Target, a DUF1871 domain-containing protein from Sphingobacterium: MSNRQYNQISRLVKIINSWNLIPGASTHEFDTMANKILSHLQKGADLEKVQNIIASDLVAIYGFYNYEIDATVFAQEILDWWVLDENV

Starting binder, a nanobody (VHH): QVQLVESGGGLVQPGGSLRLSCAASGFWFSAIAMNWVRQPPGKGLEWVSDISYDGSRTTYADSVEGRFTIIRDNDKKMVYLQMTSLKTEDTAVYYCARGGPELARRLLGSVSDYEGQGTQVTVSS

The predicted pose of the binder on its target:
């Protein structure tokens, strides 16, 4: 893993953990979702794709209901980081 | 950091009313469902009510349905619990918490897992 890729996944995991979606969860709880999102971002994923990954994983893997989380807000934060920070 | 600050509790007679408030900060309040739980004296935590992130869906425990109303104000980052027709059985410390029924179920193990101090409601003649 290159330094850039290590820094990217580390920053993405920190963003996701800052949401504190599952209080008391391990800092590794969302690693699989984070790697999935990063892989799609590297392939040019847009907001809708990132939103769909978050919403699908929260429901299917973590047992959330759709009315619990506004996935668009969280996807936008990830895209803001990806576009602004990774293009500087 | 996440902060939840409950207030509005007090001593009230049976049949009375109270409105509890929960001030939230440190997280994306408008993107997350909110709920109220309570701990009666000497008992475990019990879920009271939840409200979806946009306020469009509310649910209530059978014991409070028709008497309690959960409300949120996303602009002010506040959650409220309007309580009417209070009974002695409603005596408890009330906590607000993030999440809906599934996340609330995961947290119902211990008061120490709650982010606020709670507010005491005492219903006594």
């Amino acid at each position: 893993m290159s330094n850039r890729q290590y820094n990217q996944i580390s920053r993405l995991v920190k963003i996701i953990n800052s949401w504190n979606l599952i209080p008391g969860a391990s800092t590794h709880e969302f690693d699989t979702m984070a790697n999935k999102i990063l892989s799609h971002l590297q392939k040019g994923a847009d907001l809708e794709k990132v939103q769909n990954i978050i919403a699908s994983d929260l429901v299917a893997i973590y047992g959330f209901y759709n009315y619990e989380i506004d996935a668009t807000v969280f996807a936008q934060e990830i895209l803001d980081w990806w576009v602004l920070d990774e293009n500087v | 950091q996440v902060q939840l600050v409950e207030s509005g509790g007090g001593l009230v007679q049976p049949g009375g009313s109270l409105r509890l408030s929960c001030a939230a900060s440190g997280f994306w309040f408008s993107a997350i469902a909110m709920n109220w739980v309570r701990q009666p004296p000497g008992k475990g935590l019990e879920w009271v009510s939840d409200i979806s992130y946009d306020g469009s869906r509310t649910t209530y425990a059978d014991s409070v349905e028709g008497r309690f109303t959960i409300i949120r104000d996303n602009d002010k980052k506040m959650v409220y619990l309007q309580m009417t027709s209070l009974k002695t059985e409603d005596t408890a410390v009330y906590y607000c918490a993030r999440g809906g029924p599934e996340l609330a179920r995961r947290l119902l193990g211990s008061v120490s897992d709650y982010e606020g101090q709670g507010t005491q409601v005492t219903v006594s003649s």

The site centred on the target's loop from Gly63 to Asp70, flanked by Tyr62, Val73 and Phe74 in helices and by the stretch from Trp19 to Pro23. Numbering is sequential along each chain and follows no antibody scheme. All structures and binding changes came from computational prediction, not measurement.

Round 1 combined S52D+Y53N+E102D+L107I. Binder Ser52 had rested on target Tyr67, and binder Tyr53 had lain along target Tyr67 to Asp70, sharing a backbone hydrogen bond with Tyr67. The binder's Glu102 and Leu107 had made only glancing contact. Predicted affinity was lower, and the variant could not be placed reliably. Losing the Tyr53 ring may have mattered, but no swap was isolated.

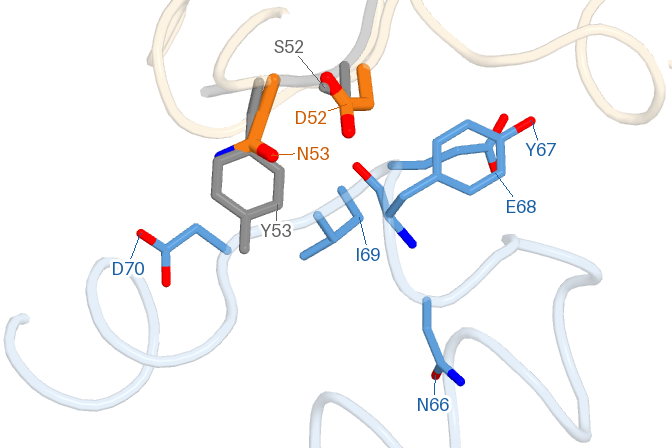
Y53N and S52D beside target Asn66 to Asp70, with old side chains gray, new ones orange and target residues blue. Each close-up shows one of several predicted models, with close polar atoms joined by dashes; some don't hold up in repeat predictions, and the text doesn't count them.

Round 2 tried Y53N+G99N, replacing the same tyrosine and a binder glycine that had grazed target Glu68. The pair was predicted to be harmful, leaving no dependable binding geometry. Asparagine might have covered too little of the loop at position 53, or taken too much room at 99.

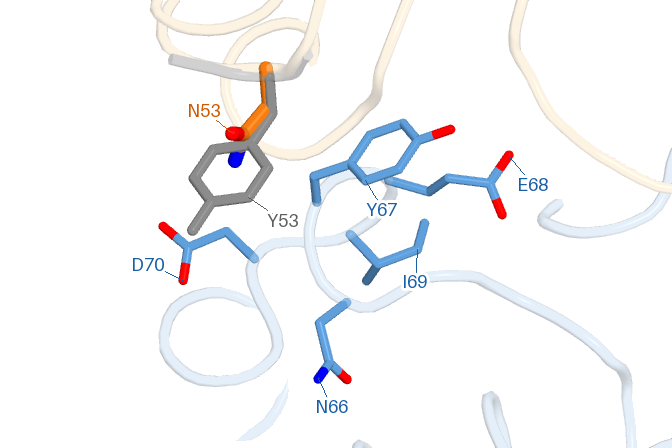
Y53N near target Asn66 to Asp70, with the variant overlaid on the earlier pose.

In round 3, E102M replaced a binder glutamate that had only brushed target Gly63, Tyr65 and Glu68. Predicted affinity was higher, and this became the current lead. Binder Met102 settled against target Tyr65 and binder Leu103 reached target Phe64, although binder Arg106 lost its hydrogen bond to the backbone of target Tyr62. A flexible nonpolar chain probably suited this aromatic patch better than an acid near another acid.

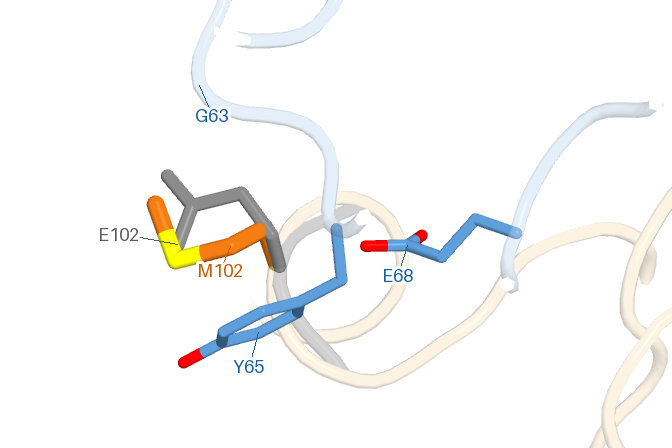
E102M with target Gly63, Tyr65 and Glu68.

Round 4 made G99D alone, at the glycine bordering target Glu68. Predicted affinity was far lower than the current lead's, and no trustworthy complex emerged. Charge repulsion was possible, but neutral asparagine had also appeared here in a losing variant, so a need for glycine's small size or flexibility could explain both.

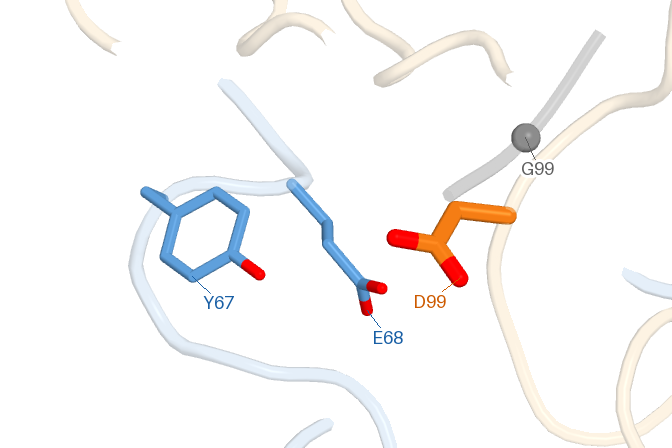
G99D beside target Tyr67 and Glu68.

Round 5 introduced Y53I+G100F+P101K+L103V. Besides Tyr53, this altered binder Gly100, whose backbone had bonded to target Glu68; binder Pro101, which had touched target Tyr65, Tyr67 and Glu68; and binder Leu103, which had met target Ile22, Pro23 and Phe64. The set was predicted to be very harmful. Its placement was uncertain, plausibly because several supports for the target loop changed at once.

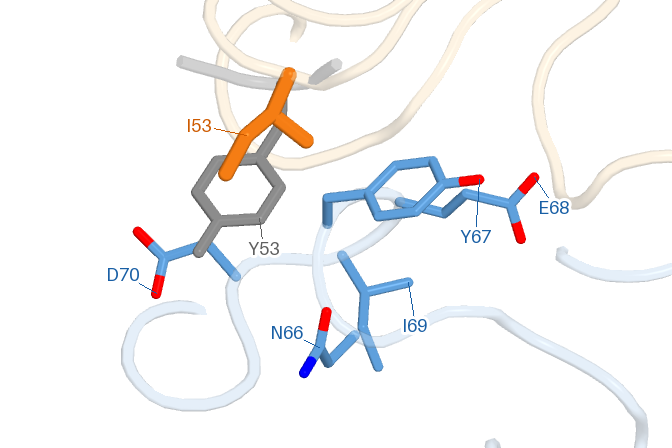
Y53I alongside target Asn66 to Asp70.

Round 6 tested R98L+M102R. Binder Arg98 had hydrogen-bonded to the backbone of target Asn20, while binder Met102 had leaned on target Tyr65. Predicted affinity fell sharply, with no reliable pose to inspect. Leucine could not have supplied that side-chain bond, and arginine put charge back at position 102, so either could have been responsible.

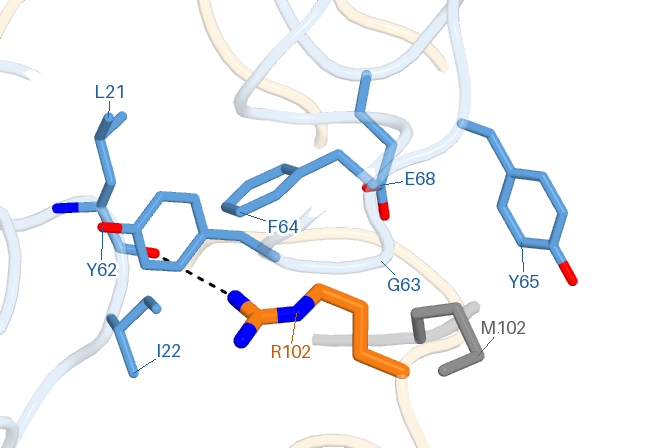
M102R among target Leu21, Ile22, Tyr62 to Tyr65 and Glu68.

Round 7 paired I32F+D113Y. Binder Ile32 had touched target Phe74, whereas binder Asp113 had lacked a steady partner. Predicted affinity was far higher, and both swaps joined E102M in the current lead. Binder Phe32 now spanned target Leu21, Ile69 and Phe74, and binder Tyr113 lay against target Pro23. Among other shifts, binder Trp28 traded its hydrogen bond to target Glu77 for packing. Both rings probably buried more nonpolar surface, though their shares could not be separated.

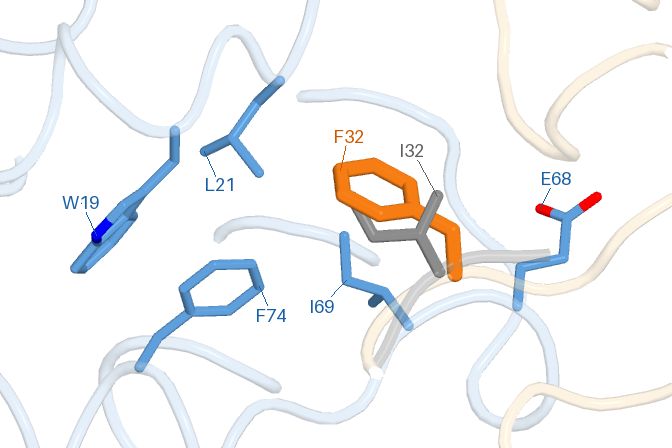
I32F with target Trp19, Leu21, Glu68, Ile69 and Phe74.

In round 8, D50S+S52N changed two binder partners of target Tyr67: Asp50 had hydrogen-bonded to it and Ser52 had sat against it. The swaps were predicted to be strongly harmful, and the docking became unreliable. Serine may have been too short to keep the bond, or asparagine too large for the space.

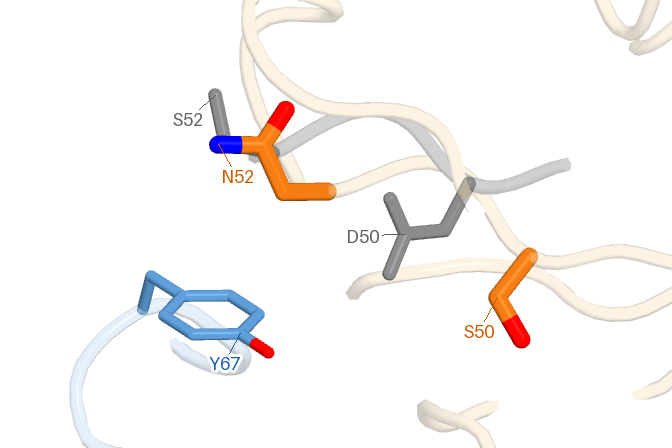
D50S and S52N around target Tyr67.

Round 9 made R57H+V111P. Binder Arg57 had also rested on target Tyr67, while binder Val111 had made no lasting contact. Predicted affinity was essentially unchanged, so the current lead stayed. Histidine kept the tyrosine contact and the new proline remained off the interface, suggesting that this packing did not require arginine.

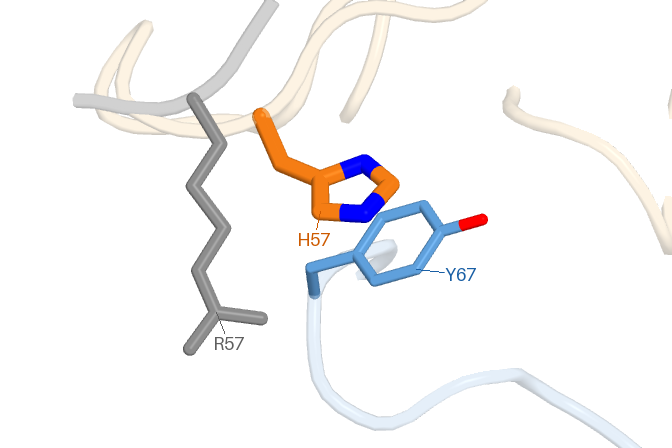
R57H next to target Tyr67.

Round 10 applied W28H+S30Y+S52W+R57W. Binder Trp28 had covered target Val73, Phe74 and Glu77, binder Ser30 had skimmed target Asp70, and the other two had flanked target Tyr67. Predicted affinity was much lower, and no convincing arrangement was found. Two tryptophans might have overcrowded that tyrosine, although the other swaps could have contributed.

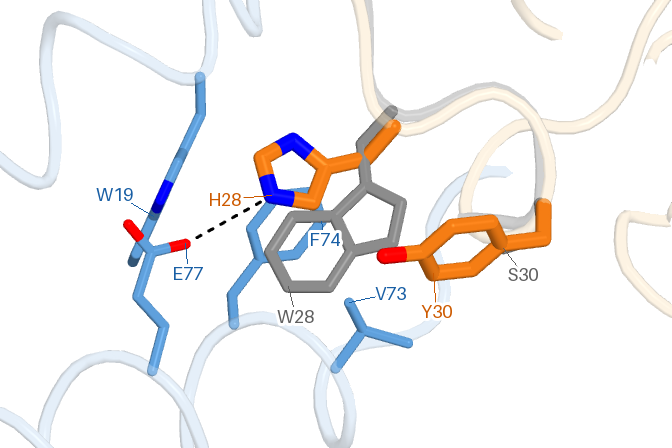
W28H and S30Y near target Trp19, Val73, Phe74 and Glu77.

Round 11 tried S30T+D50K+Y53H+M102F. Binder Asp50 and Tyr53 had both bonded to target Tyr67. Binder Ser30 had been marginal, as had Met102, which by then only grazed target Ile22 and Pro23. The combination was predicted to be very harmful and gave no interpretable contacts. Reversing the charge at position 50 was one plausible cause, consistent with round 8.

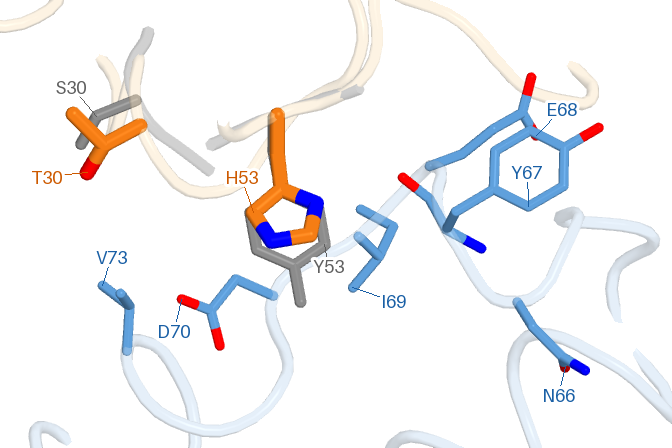
Y53H and S30T with target Asn66 to Asp70 and Val73.

Round 12 tested S30H alone, at the serine skirting target Asp70. It was predicted to be harmless but offered no gain, and was not kept. Binder His30 and Ala31 both picked up contact with target Val73, so extra packing at this edge seemed to count for little.

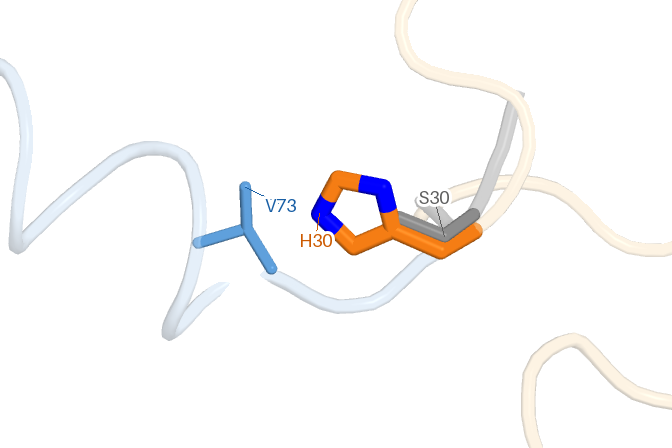
S30H beside target Val73.

Round 13 isolated V111P, at the valine with no steady target partner. Predicted affinity stayed about level, and the current lead was retained. The proline again made no stable contact, which probably explained the tolerance. Binder Arg98 added a hydrogen bond to the backbone of target Trp19 without evident benefit.

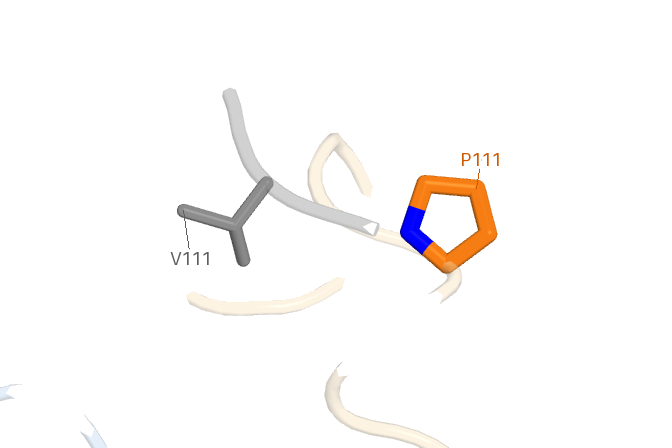
V111P with the old binder overlaid on the new pose and no target residue near enough to draw.

Round 14 combined A33H+R98N. Binder Ala33 had nestled against target Glu68, their backbones hydrogen-bonded, and binder Arg98 had held the backbone of target Asn20. Predicted affinity dropped steeply, leaving the binding mode unresolved. Histidine may have crowded the backbone pairing, while asparagine may have lacked arginine's reach.

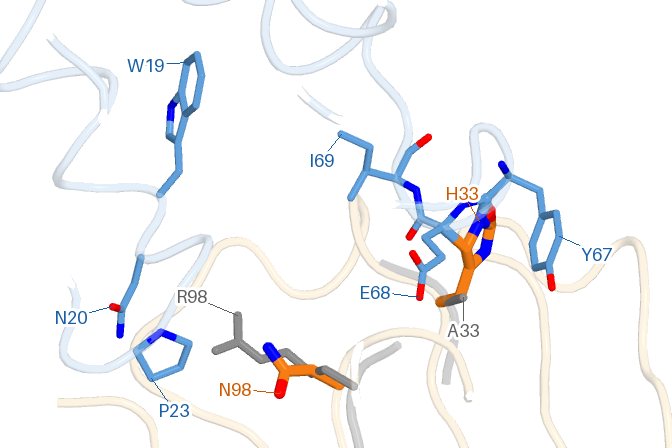
A33H and R98N with target Trp19, Asn20, Pro23 and Tyr67 to Ile69.

Round 15 introduced W28T+S30H+R57H+P101R. Binder Trp28 had covered target Val73, Phe74 and Glu77, and binder Pro101 had by then moved onto target Ile22 and Phe64. Binder Ser30 and Arg57 had bordered target Asp70 and Tyr67, respectively. The set was predicted to be helpful, and all four swaps entered the current lead. Binder Arg101 lay against target Tyr65 and binder His57 kept target Tyr67, while binder Thr28 and His30 only brushed target Val73. Binder Asp50 and Arg98 also gained contacts. Since both histidines had appeared neutral earlier, W28T or P101R seemed the likelier source, perhaps through arginine's favorable interaction with an aromatic ring, but neither was tested alone.

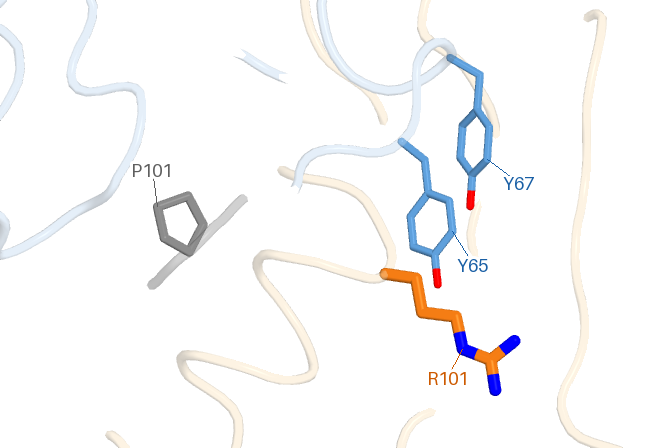
P101R near target Tyr65 and Tyr67, with the old binder overlaid on the new pose.

Round 16 made F32I+A33S. Binder Phe32 had bridged target Leu21, Ile69 and Phe74, and binder Ala33 had paired with target Glu68. Predicted affinity was far lower. Binder Ile32 reached only target Phe74, and binder Asp50 and Tyr53 lost their hydrogen bonds to target Tyr67, although binder Ser33 added one to the backbone of target Glu68. Together with round 7, this suggested that the phenyl ring mattered, without ruling out a cost from serine.

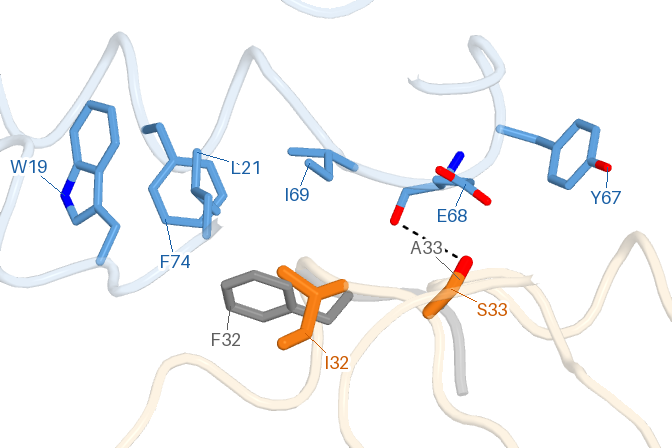
F32I and A33S with target Trp19, Leu21, Tyr67 to Ile69 and Phe74.

Round 17 tested A31K+A33K+M102H+L107M. The two binder alanines had paired with the backbones of target Asp70 and Glu68. Binder Met102 had contacted target Gly63, Phe64 and Glu68, and binder Leu107 had touched target Pro23. The swaps were predicted to be very harmful, and no credible complex remained. Long lysines probably fitted poorly where the backbones met, despite the nearby acids, though the other swaps may have shared the blame.

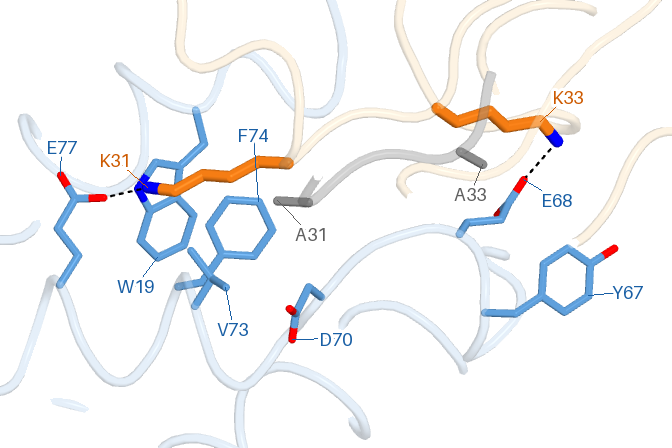
A31K and A33K near target Glu68, Asp70, Val73 and Phe74.

The best design came from round 15 and carried W28T+S30H+I32F+R57H+P101R+E102M+D113Y, with a confidently modelled interface and far higher predicted affinity than the start.

Its sequence: QVQLVESGGGLVQPGGSLRLSCAASGFTFHAFAMNWVRQPPGKGLEWVSDISYDGSHTTYADSVEGRFTIIRDNDKKMVYLQMTSLKTEDTAVYYCARGGRMLARRLLGSVSYYEGQGTQVTVSS

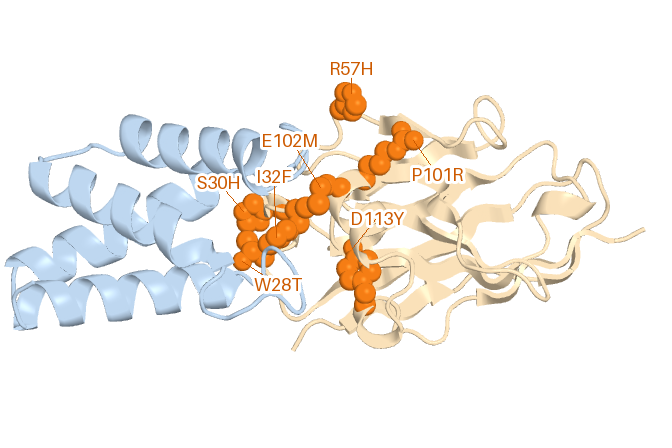
The whole final complex, with the target pale blue, the binder pale orange and side chains that differ from the start as orange spheres.

The predictions favored a binder whose positions 31, 33 and 53 paired backbone to backbone with target Asp70, Glu68 and Tyr67, using small alanines at 31 and 33 and tyrosine at 53. Around target Tyr67, they favored binder Asp50 and a compact Ser52, with either arginine or histidine at 57. Binder Arg98 supplied the reach to the backbone of target Trp19 and Asn20.

Beyond that core, the preferred design placed an aromatic ring at binder position 32 against target Leu21, Ile69 and Phe74, tyrosine at 113 against target Pro23, arginine at 101 beside target Tyr65, and nonpolar chains at 102 and 103 near target Phe64. Of the gains, only methionine at 102 was isolated. The predictions argued against replacing binder Gly99 and, on the weaker evidence of combined swaps, against adding bulk at 31, 33, 52 or 100 or giving up the binder's Asp50, Tyr53 or Arg98.